# An Interface on a Bacterial HPr Domain

The target is an HPr domain-containing protein from bacteria.

Target sequence: METLNVSKKVMVQNAQGLHARPADLFVKTANRYSSSIEVTKGSETVDGKSILNILTLAAEQGTELEIHAIGDDANEALAALTELFEQGFE

Starting binder, 63 residues: SEIAKALKGGEKIIKLLAKSEALQEKFEKKLDKKVYDLVDQDLFSLENVEKAIDKVIKELKNQ

Folding the sequences together gives this model.
Amino acid sequence: METLNVSKKVMVQNAQGLHARPADLFVKTANRYSSSIEVTKGSETVDGKSILNILTLAAEQGTELEIHAIGDDANEALAALTELFEQGFE
Amino acid sequence: SEIAKALKGGEKIIKLLAKSEALQEKFEKKLDKKVYDLVDQDLFSLENVEKAIDKVIKELKNQ
Repeated sequence: METLNVSKKVMVQNAQGLHARPADLFVKTANRYSSSIEVTKGSETVDGKSILNILTLAAEQGTELEIHAIGDDANEALAALTELFEQGFE
Repeated sequence: SEIAKALKGGEKIIKLLAKSEALQEKFEKKLDKKVYDLVDQDLFSLENVEKAIDKVIKELKNQ
């Protein structure tokens, strides 16, 4: 069985950034998948399934992030998380 | 933001006070849970985050 390792760059478009409700939505979405999720801002990489980690990343509007997914459902996880950014967490 | 700075500060204090990696992970998870609950309950504010950090640090100091 092949474990997938995929990543994609996203842009924080919403005014509030990855704060409070967007962070909650991201973490809840990530937790629906078995794949490990990591989020990278510059040289800082955090666990995408930890709201504490996501909040401390302090990703503001205009920030470029990279989402890394590793696991059997990695493509599905990456697609779902990317869509959140494309929709501005609405 | 001020909340993000407070949370980073709390993580630093947990790292400094925890006598082992296992204890550090335990108390980081406790803080994660409290923050998750604050956001989920619509109680996410600087005041409540600071209170959550203080409680976790106090509990860790009693280890």

Everything reported here, structures and changes in binding alike, comes from a computational model judging predicted interfaces; none of it has been measured.

## Around the target's L52

Trial 1 makes two mutations in the starting design, E11Y on helix 1 and D32F on helix 2. E11 lies against the target's L52. D32 hydrogen-bonds to the target's S50 and to the backbone of I51 and L52, and also sits against S50 and L52. The E11Y, D32F variant's affinity probably sinks far below the running best, which remains the starting design. The model finds no reliable placement for either new side chain. One likely factor is that phenylalanine's side chain cannot form the hydrogen bonds aspartate made, though the trial does not separate the two mutations.

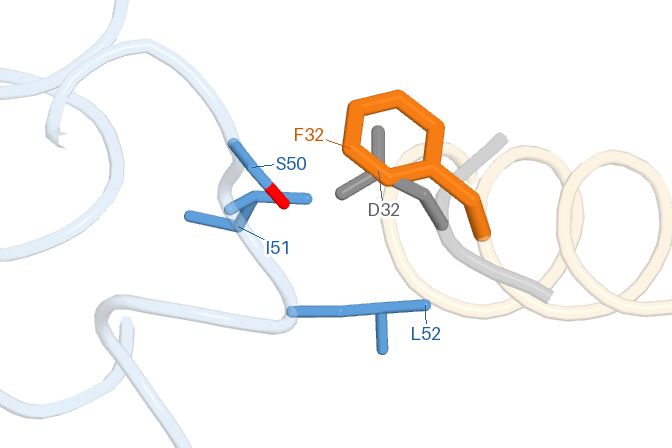
D32F, with the target's S50, I51 and L52; the old side chain is gray, the new one orange and the target's residues blue. The close-ups each come from a single predicted structure, whose polar contacts are dashed; only those that persist from model to model count as bonds in the text.

Trial 2 tests Q24A on helix 2 with F44L in the loop after it. Q24 has no lasting contact with the target, while F44 rests on the target's H19, A20 and L55. The Q24A, F44L variant of the binder is predicted to gain affinity, and both mutations carry forward in a new running best. L44 now touches only A20 of those three. Elsewhere, L7 adds contact with the target's T56, and Y36 loses its contact with K28. Fewer contacts at position 44 do not explain a gain, and the pair leaves the credit unassigned.

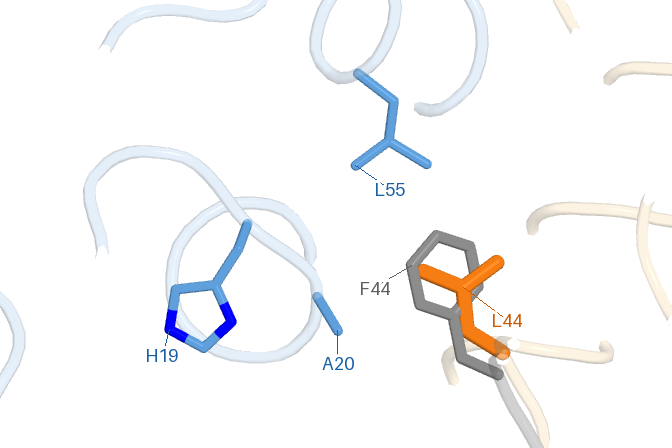
F44L, with the target's H19, A20 and L55.

Trial 3 places L7M on helix 1 and E28I on helix 2. L7 nestles against the target's L52, L55 and T56; E28 only grazes L52. L7M and E28I, when placed in the running best, are predicted to shift binding to the target unfavorably, and strongly so. The running best stands. No trustworthy new contacts emerge for M7 or I28. Methionine is nonpolar like leucine, so polarity offers no reason to blame position 7, and the cause stays open.

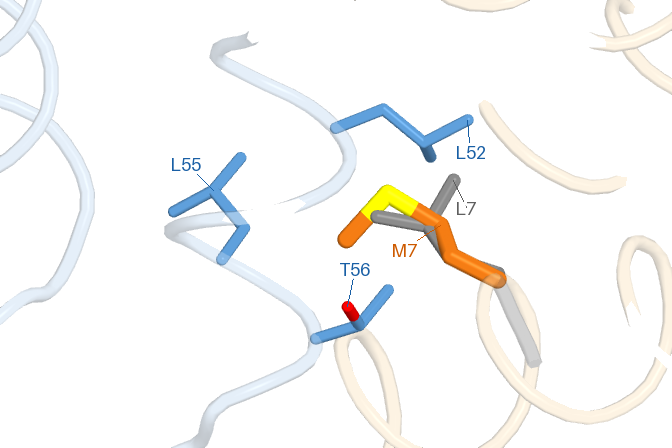
L7M, with the target's L52, L55 and T56.

## Helix 2 and the loop beyond it

Trial 4 trims two side chains on helix 2, with V35A and D40G. V35 sits against the target's I51. D40 forms a salt bridge with the target's K28, but also lies near D24, another negative charge. The V35A, D40G variant's affinity probably sinks below the running best, which is kept. A35 makes only slight contact with I51 and L55, and G40 has no stable partner. Y36 regains contact with K28. Glycine has no side chain to pair with K28, and alanine offers less nonpolar surface than valine; either loss may contribute.

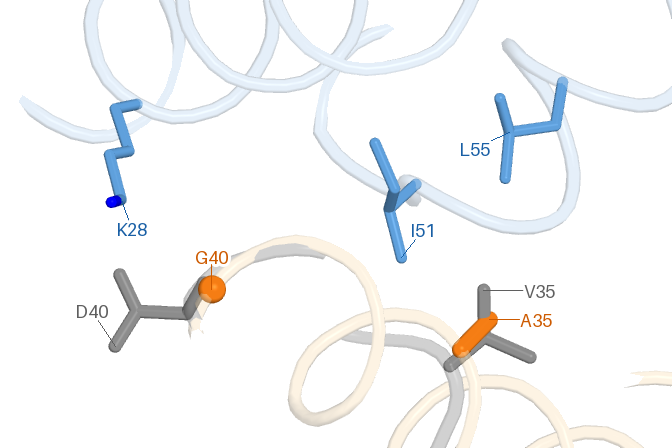
V35A and D40G, with the target's K28, I51 and L55.

Trial 5 pairs L31M on helix 2 with L44V in the loop. L31 presses on the target's L52, and L44 on A20. The L31M, L44V variant of the binder is predicted to lose affinity by a wide margin, so neither mutation is kept. The modelled pose is too uncertain to give contacts for M31 or V44. Both replacements are nonpolar, so loss of greasy character is not an explanation, and the cause stays unknown.

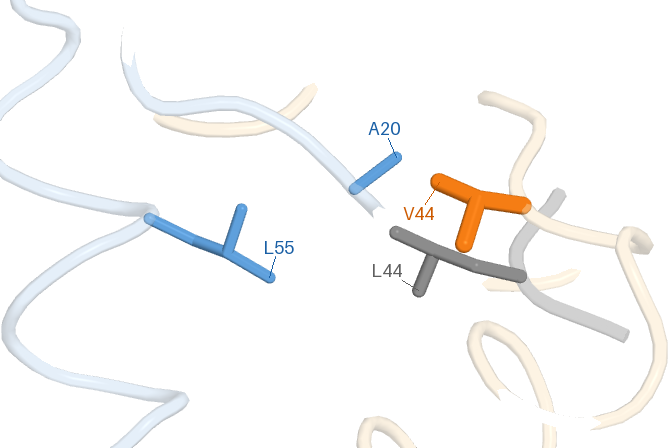
L44V, with the target's A20 and L55.

## Helix 1 against L52, L55 and T56

Trial 6 puts acids at two neighboring turns of helix 1, with L7E and E11D. L7 touches the target's L52, L55 and T56, while E11 lies along L52. L7E and E11D, when placed in the running best, are predicted to shift binding to the target unfavorably, again by a large amount. The running best is unchanged, and neither new residue has a dependable position. A charged glutamate probably suits the nonpolar L52 and L55 poorly. Whether the shorter acid at position 11 adds to the harm cannot be told.

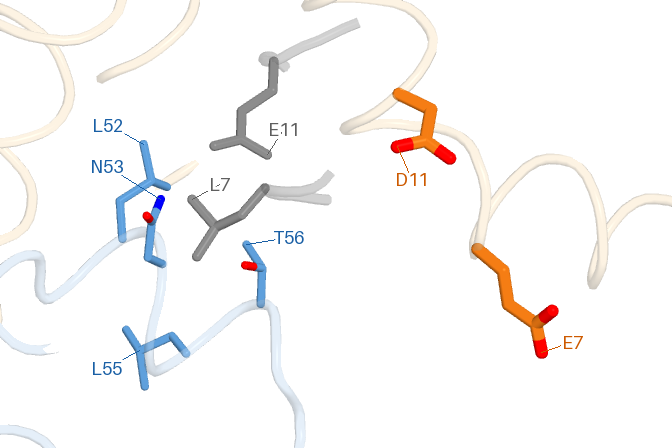
L7E and E11D, with the target's L52, N53, L55 and T56, the variant laid onto the earlier design's pose.

Trial 7 returns to helix 2 and its loop with L31W and D42T. L31 covers the target's L52; D42 makes only light contact with R21. The L31W, D42T variant's affinity probably sinks far below the running best, and the earlier residues stay. Neither W31 nor T42 can be placed with confidence. Tryptophan is much larger than leucine and may not fit beside L52, while threonine gives up the negative charge near R21. The paired test cannot weigh one against the other.

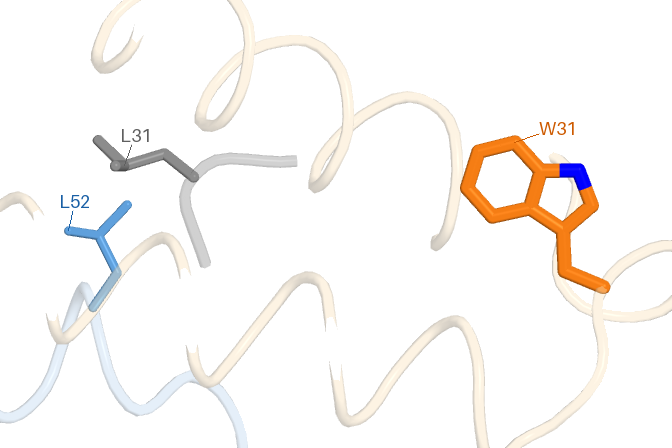
L31W, with the target's L52, the variant laid onto the earlier design's pose.

Trial 8 combines A4L, near the start of helix 1, with D42E in the loop. A4 lightly brushes the target's L55, T56 and A58, and D42 is just within reach of R21. The A4L, D42E variant of the binder is predicted to lose a great deal of affinity, and the running best holds. Yet L4 sits more fully against L55 and A58, E42 keeps the slight contact with R21, and Y36 gains V27 and K28. V39, however, loses I51. The larger side chain at position 4 may disturb the fit elsewhere, but the contacts do not settle it.

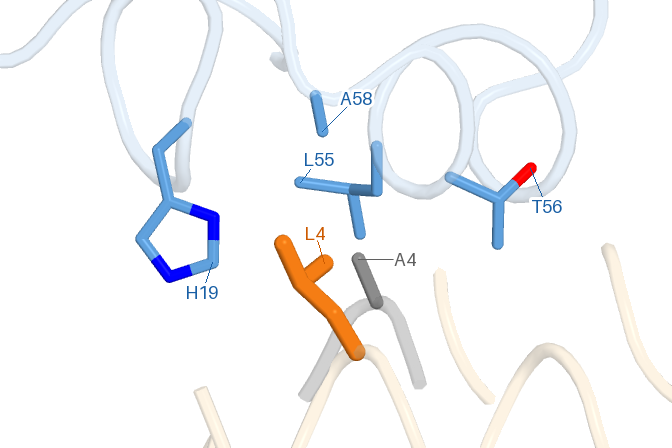
A4L, with the target's H19, L55, T56 and A58.

Trial 9 tries A4F together with L7M, both on helix 1. A4 has its light touch on the target's L55, T56 and A58, and L7 rests on L52, L55 and T56. A4F and L7M, when placed in the running best, are predicted to shift binding to the target unfavorably, and by a great deal. Neither is carried forward, and the model gives no firm location for F4 or M7. Phenylalanine is far bulkier than alanine, so crowding is a plausible reason, though L7M changes at the same time.

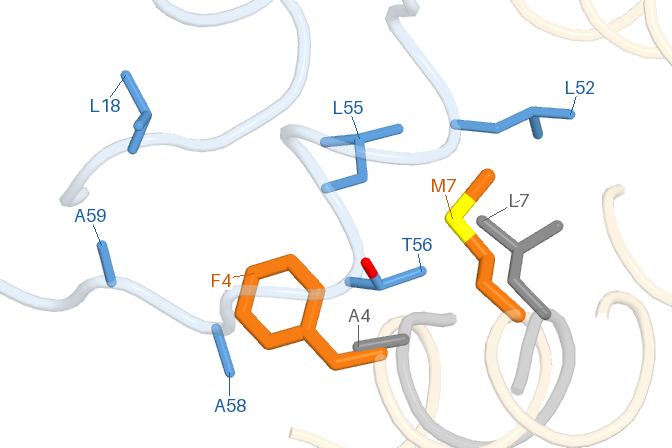
L7M and A4F, with the target's L18, L52, L55, T56, A58 and A59.

Trial 10 joins K8E on helix 1 to L31I on helix 2. K8 lies against the target's T56, and L31 against L52. The K8E, L31I variant's affinity probably sinks far below the running best, leaving that design in place. New contacts cannot be read for E8 or I31. K8E reverses a charge close to the target's acidic E44, so repulsion may play a part. L31I keeps a nonpolar side chain of the same size but different shape, and its share is unknown.

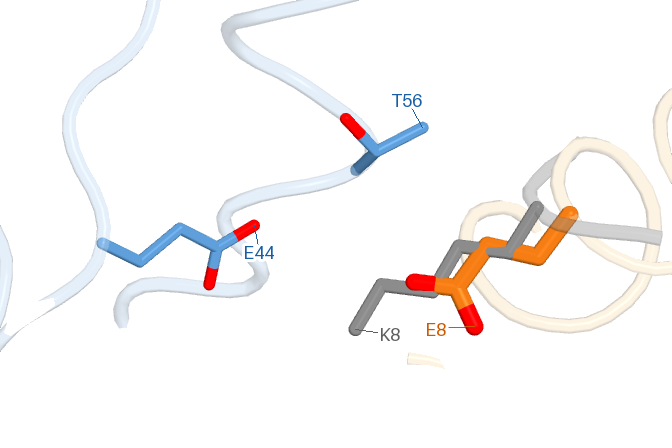
K8E, with the target's E44 and T56.

Trial 11 sets E11I on helix 1 beside L44Q in the loop. E11 rests on the target's L52 and L44 on A20. The E11I, L44Q variant of the binder is predicted to lose affinity, so both mutations are dropped. I11 still meets L52, but Q44 has only a faint contact with A20. Y36 gains K28, while L7 loses T56 and V39 loses I51. Polar glutamine is probably a poorer neighbor for A20 than leucine, which makes position 44 a suspect rather than a proven cause.

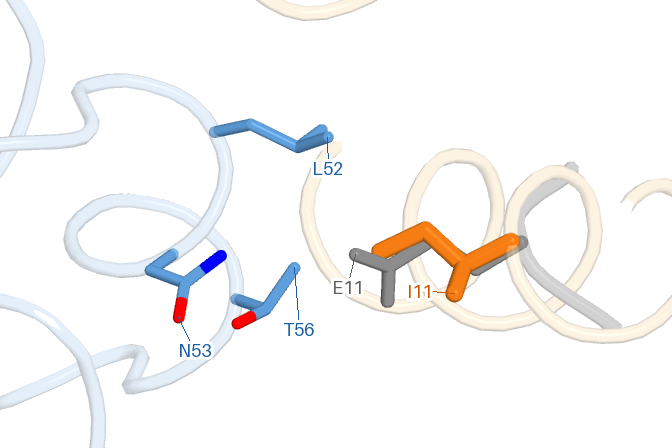
E11I, with the target's L52, N53 and T56.

## The charged edge at D24 and K28

Trial 12 introduces two glutamines on helix 2, L23Q and D40Q. L23 has no lasting contact with the target. D40 bridges to the target's K28 while sitting near the negative D24. L23Q and D40Q, when placed in the running best, are predicted to shift binding to the target favorably, and both are kept in a new running best. Q40 hydrogen-bonds to both D24 and K28, and Q23 still touches nothing steadily. K8 gains a salt bridge with E44, whereas D32 loses its packing against S50 and V39 its contact with I51. Removing the negative charge beside D24 is a likely help, though L23Q came along with it.

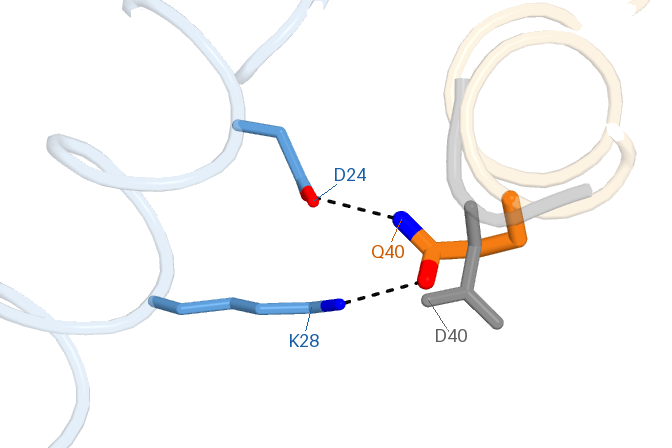
D40Q, with the target's D24 and K28.

Trial 13 changes helix 1 twice, with L7Y and E11M. L7 now sits on the target's L52 and L55, and E11 on L52. The L7Y, E11M variant's affinity probably sinks far below the running best, which is retained. Y7 and M11 have no settled position in the model. Tyrosine is bulkier than leucine and carries a polar hydroxyl, either of which may suit the site at position 7 badly; the part played by M11 is unclear.

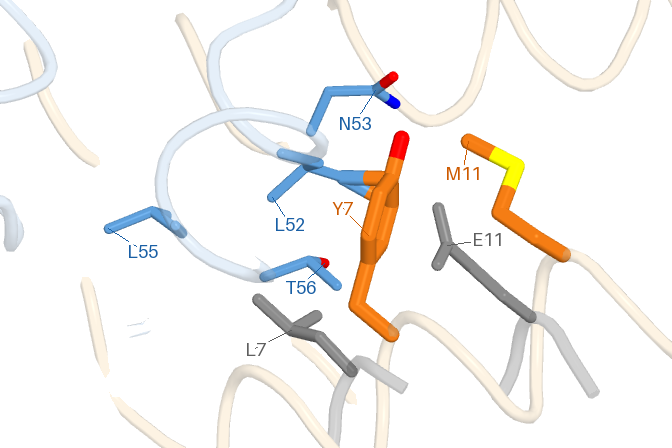
L7Y and E11M, with the target's L52, N53, L55 and T56.

Trial 14 takes L7M on helix 1 with E25K on helix 2. L7 is in contact with the target's L52 and L55, while E25 has no stable partner there. The L7M, E25K variant of the binder is predicted to lose affinity, and the running best stays. M7 nevertheless reaches L52, L55 and T56, D32 regains its packing on S50, and Y36 gains K28. K25 still has no lasting contact. The contacts improve while the prediction worsens, so they do not explain the result.

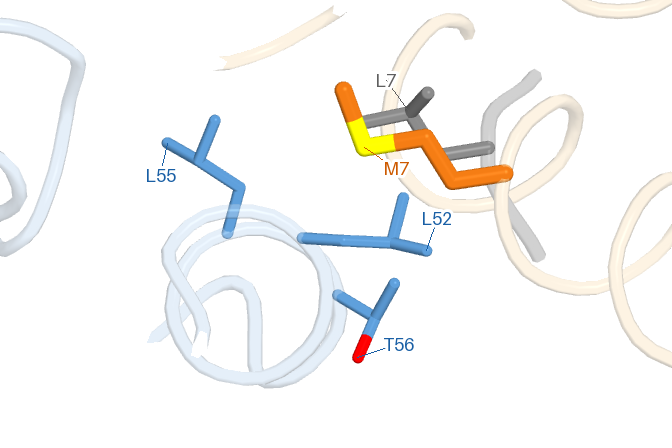
L7M, with the target's L52, L55 and T56.

Trial 15 brings in L7Q on helix 1 and D42P in the loop. L7 covers the target's L52 and L55; D42, in this running best, forms a salt bridge with R21. L7Q and D42P, when placed in the running best, are predicted to shift binding to the target unfavorably, and by a wide margin. Neither is adopted, and neither gets a reliable pose. Glutamine is polar where the neighbors are nonpolar, and proline cannot make the salt bridge to R21. Both losses are plausible reasons.

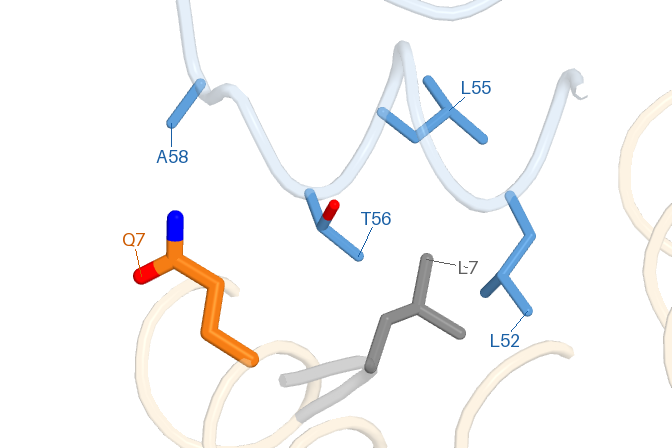
L7Q, with the target's L52, L55, T56 and A58, the variant laid onto the earlier design's pose.

## Positions 7 and 11 together, and the ends of the interface

Trial 16 joins L7M and E11I on helix 1. L7 lies on the target's L52 and L55, and E11 on L52. The L7M, E11I variant's affinity probably rises above the running best, and both mutations carry forward. M7 and I11 keep the same partners as the residues they replace. D32 regains packing on S50 and Y36 on K28, while V35 loses I51 and L44 loses L55. Replacing charged glutamate with nonpolar isoleucine beside L52 is a reasonable source of the gain, but only the pair has been shown to help.

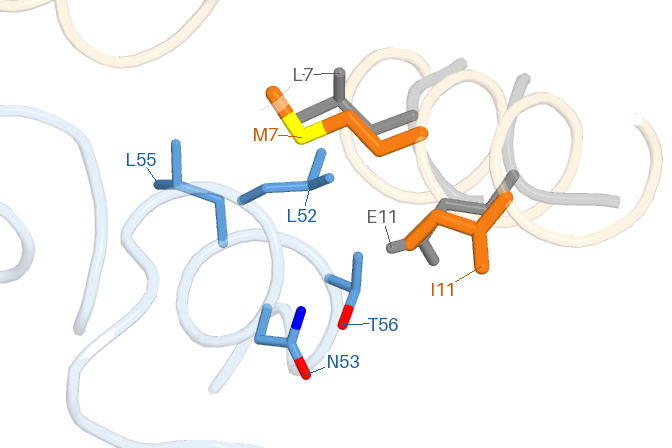
L7M and E11I, with the target's L52, N53, L55 and T56.

Trial 17 moves to S1V at the binder's first residue and Q40K on helix 2. S1 has a marginal contact with the target's A58; Q40 hydrogen-bonds to D24 and K28. The S1V, Q40K variant of the binder is predicted to lose much of its affinity, so the running best remains. V1 comes only slightly near E60, K40 holds no lasting contact, and Y36 loses K28. A positive lysine is probably repelled by the target's K28, even with D24 close at hand.

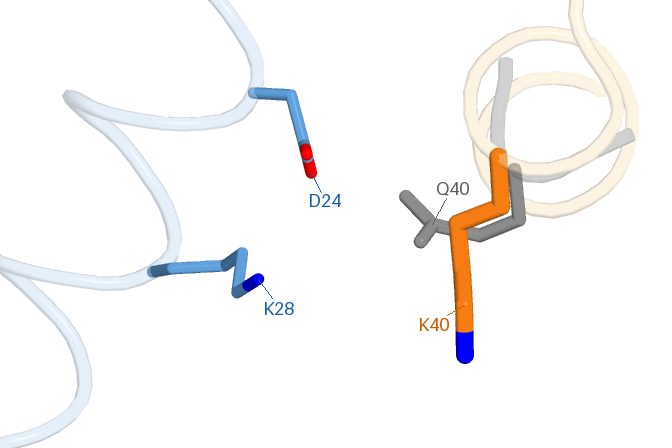
Q40K, with the target's D24 and K28.

Trial 18 tests V39I and Q40L, adjacent on helix 2. V39 sits against the target's D24, and Q40 hydrogen-bonds to D24 and K28. V39I and Q40L, when placed in the running best, are predicted to shift binding to the target unfavorably, with a large drop. Neither is kept, and no dependable contacts can be assigned. Leucine cannot form the side-chain hydrogen bonds of glutamine, a likely cost beside two charged residues. The effect of the slightly larger isoleucine is not isolated.

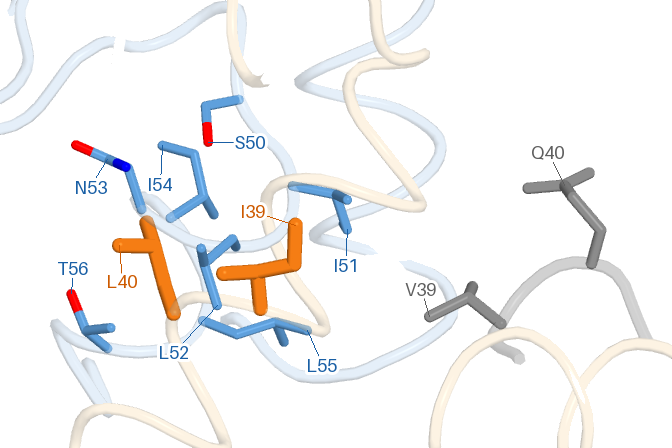
V39I and Q40L, with the target's S50, I51, L52, N53, I54, L55 and T56, the variant laid onto the earlier design's pose.

Trial 19 shortens position 7 with M7A on helix 1 and adds K33Q on helix 2. M7 rests on the target's L52 and L55, and K33 has no steady contact. The M7A, K33Q variant's affinity probably stays level with the running best, so the existing residues are kept. A7 makes only light contact with L52 and T56, and Q33 still has no lasting partner. A4 gains A58 and L44 gains L55, which may offset the smaller side chain at position 7.

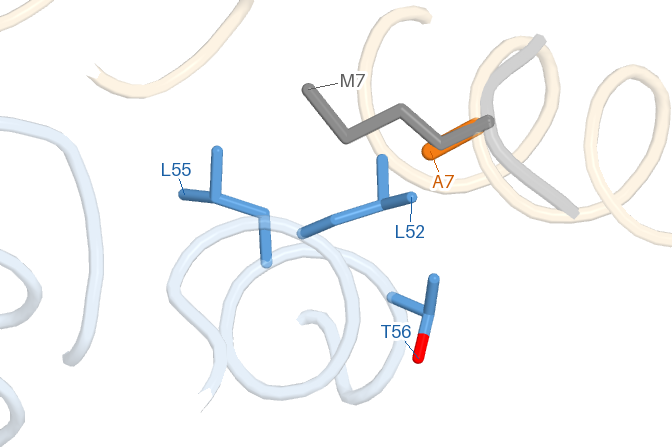
M7A, with the target's L52, L55 and T56.

## The final design

The best design is the one from trial 16. It carries Q24A, F44L, L23Q, D40Q, L7M and E11I, and its predicted binding is far better than the starting design's.

Final sequence: SEIAKAMKGGIKIIKLLAKSEAQAEKFEKKLDKKVYDLVQQDLLSLENVEKAIDKVIKELKNQ

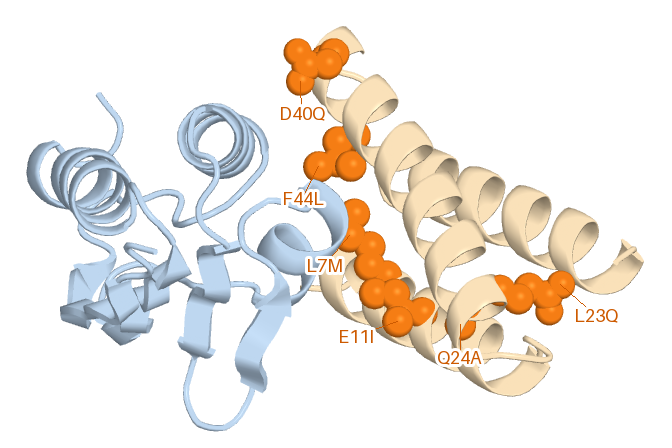
The whole final complex, with the target pale blue, the binder pale orange and the side chains that differ from the start shown as orange spheres.

## What this target wants from a binder

The predictions favor a nonpolar patch on helix 1 against the target's L52 and L55. M7 and I11 serve in the final design, though their benefit is shown only as a pair: L7M fell short in three other pairings, and E11I in one. Alanine at position 7 roughly held level, while pairs with glutamate, glutamine or tyrosine there fell far behind. At position 11, aspartate, tyrosine and methionine also appeared only in losing pairs.

Near T56, a small alanine at position 4 and a lysine at position 8 look best kept. Leucine and phenylalanine at 4, and glutamate at 8, all came in pairs that lost heavily. K8 also bridges to E44 in the final model.

On helix 2, L31 covers L52, and pairs containing methionine, isoleucine or tryptophan there all did much worse. D32 is worth keeping for its hydrogen bonds to S50 and the backbone of I51 and L52; its one replacement, phenylalanine, was in a losing pair.

Position 40 favors a neutral, polar side chain that can hydrogen-bond to both D24 and K28. Glutamine does this; pairs with glycine, lysine or leucine there lost. Beside it, V39 meets D24 and Y36 meets K28 and I51. Y36 was never changed, and V39I was tried only with Q40L.

In the loop, leucine at position 44 suits A20 better than valine or glutamine, as far as paired trials can show. D42 is also safest left alone, since threonine, glutamate and proline there all came in pairs that fell far, although the glutamate result shows that charge alone is not the explanation.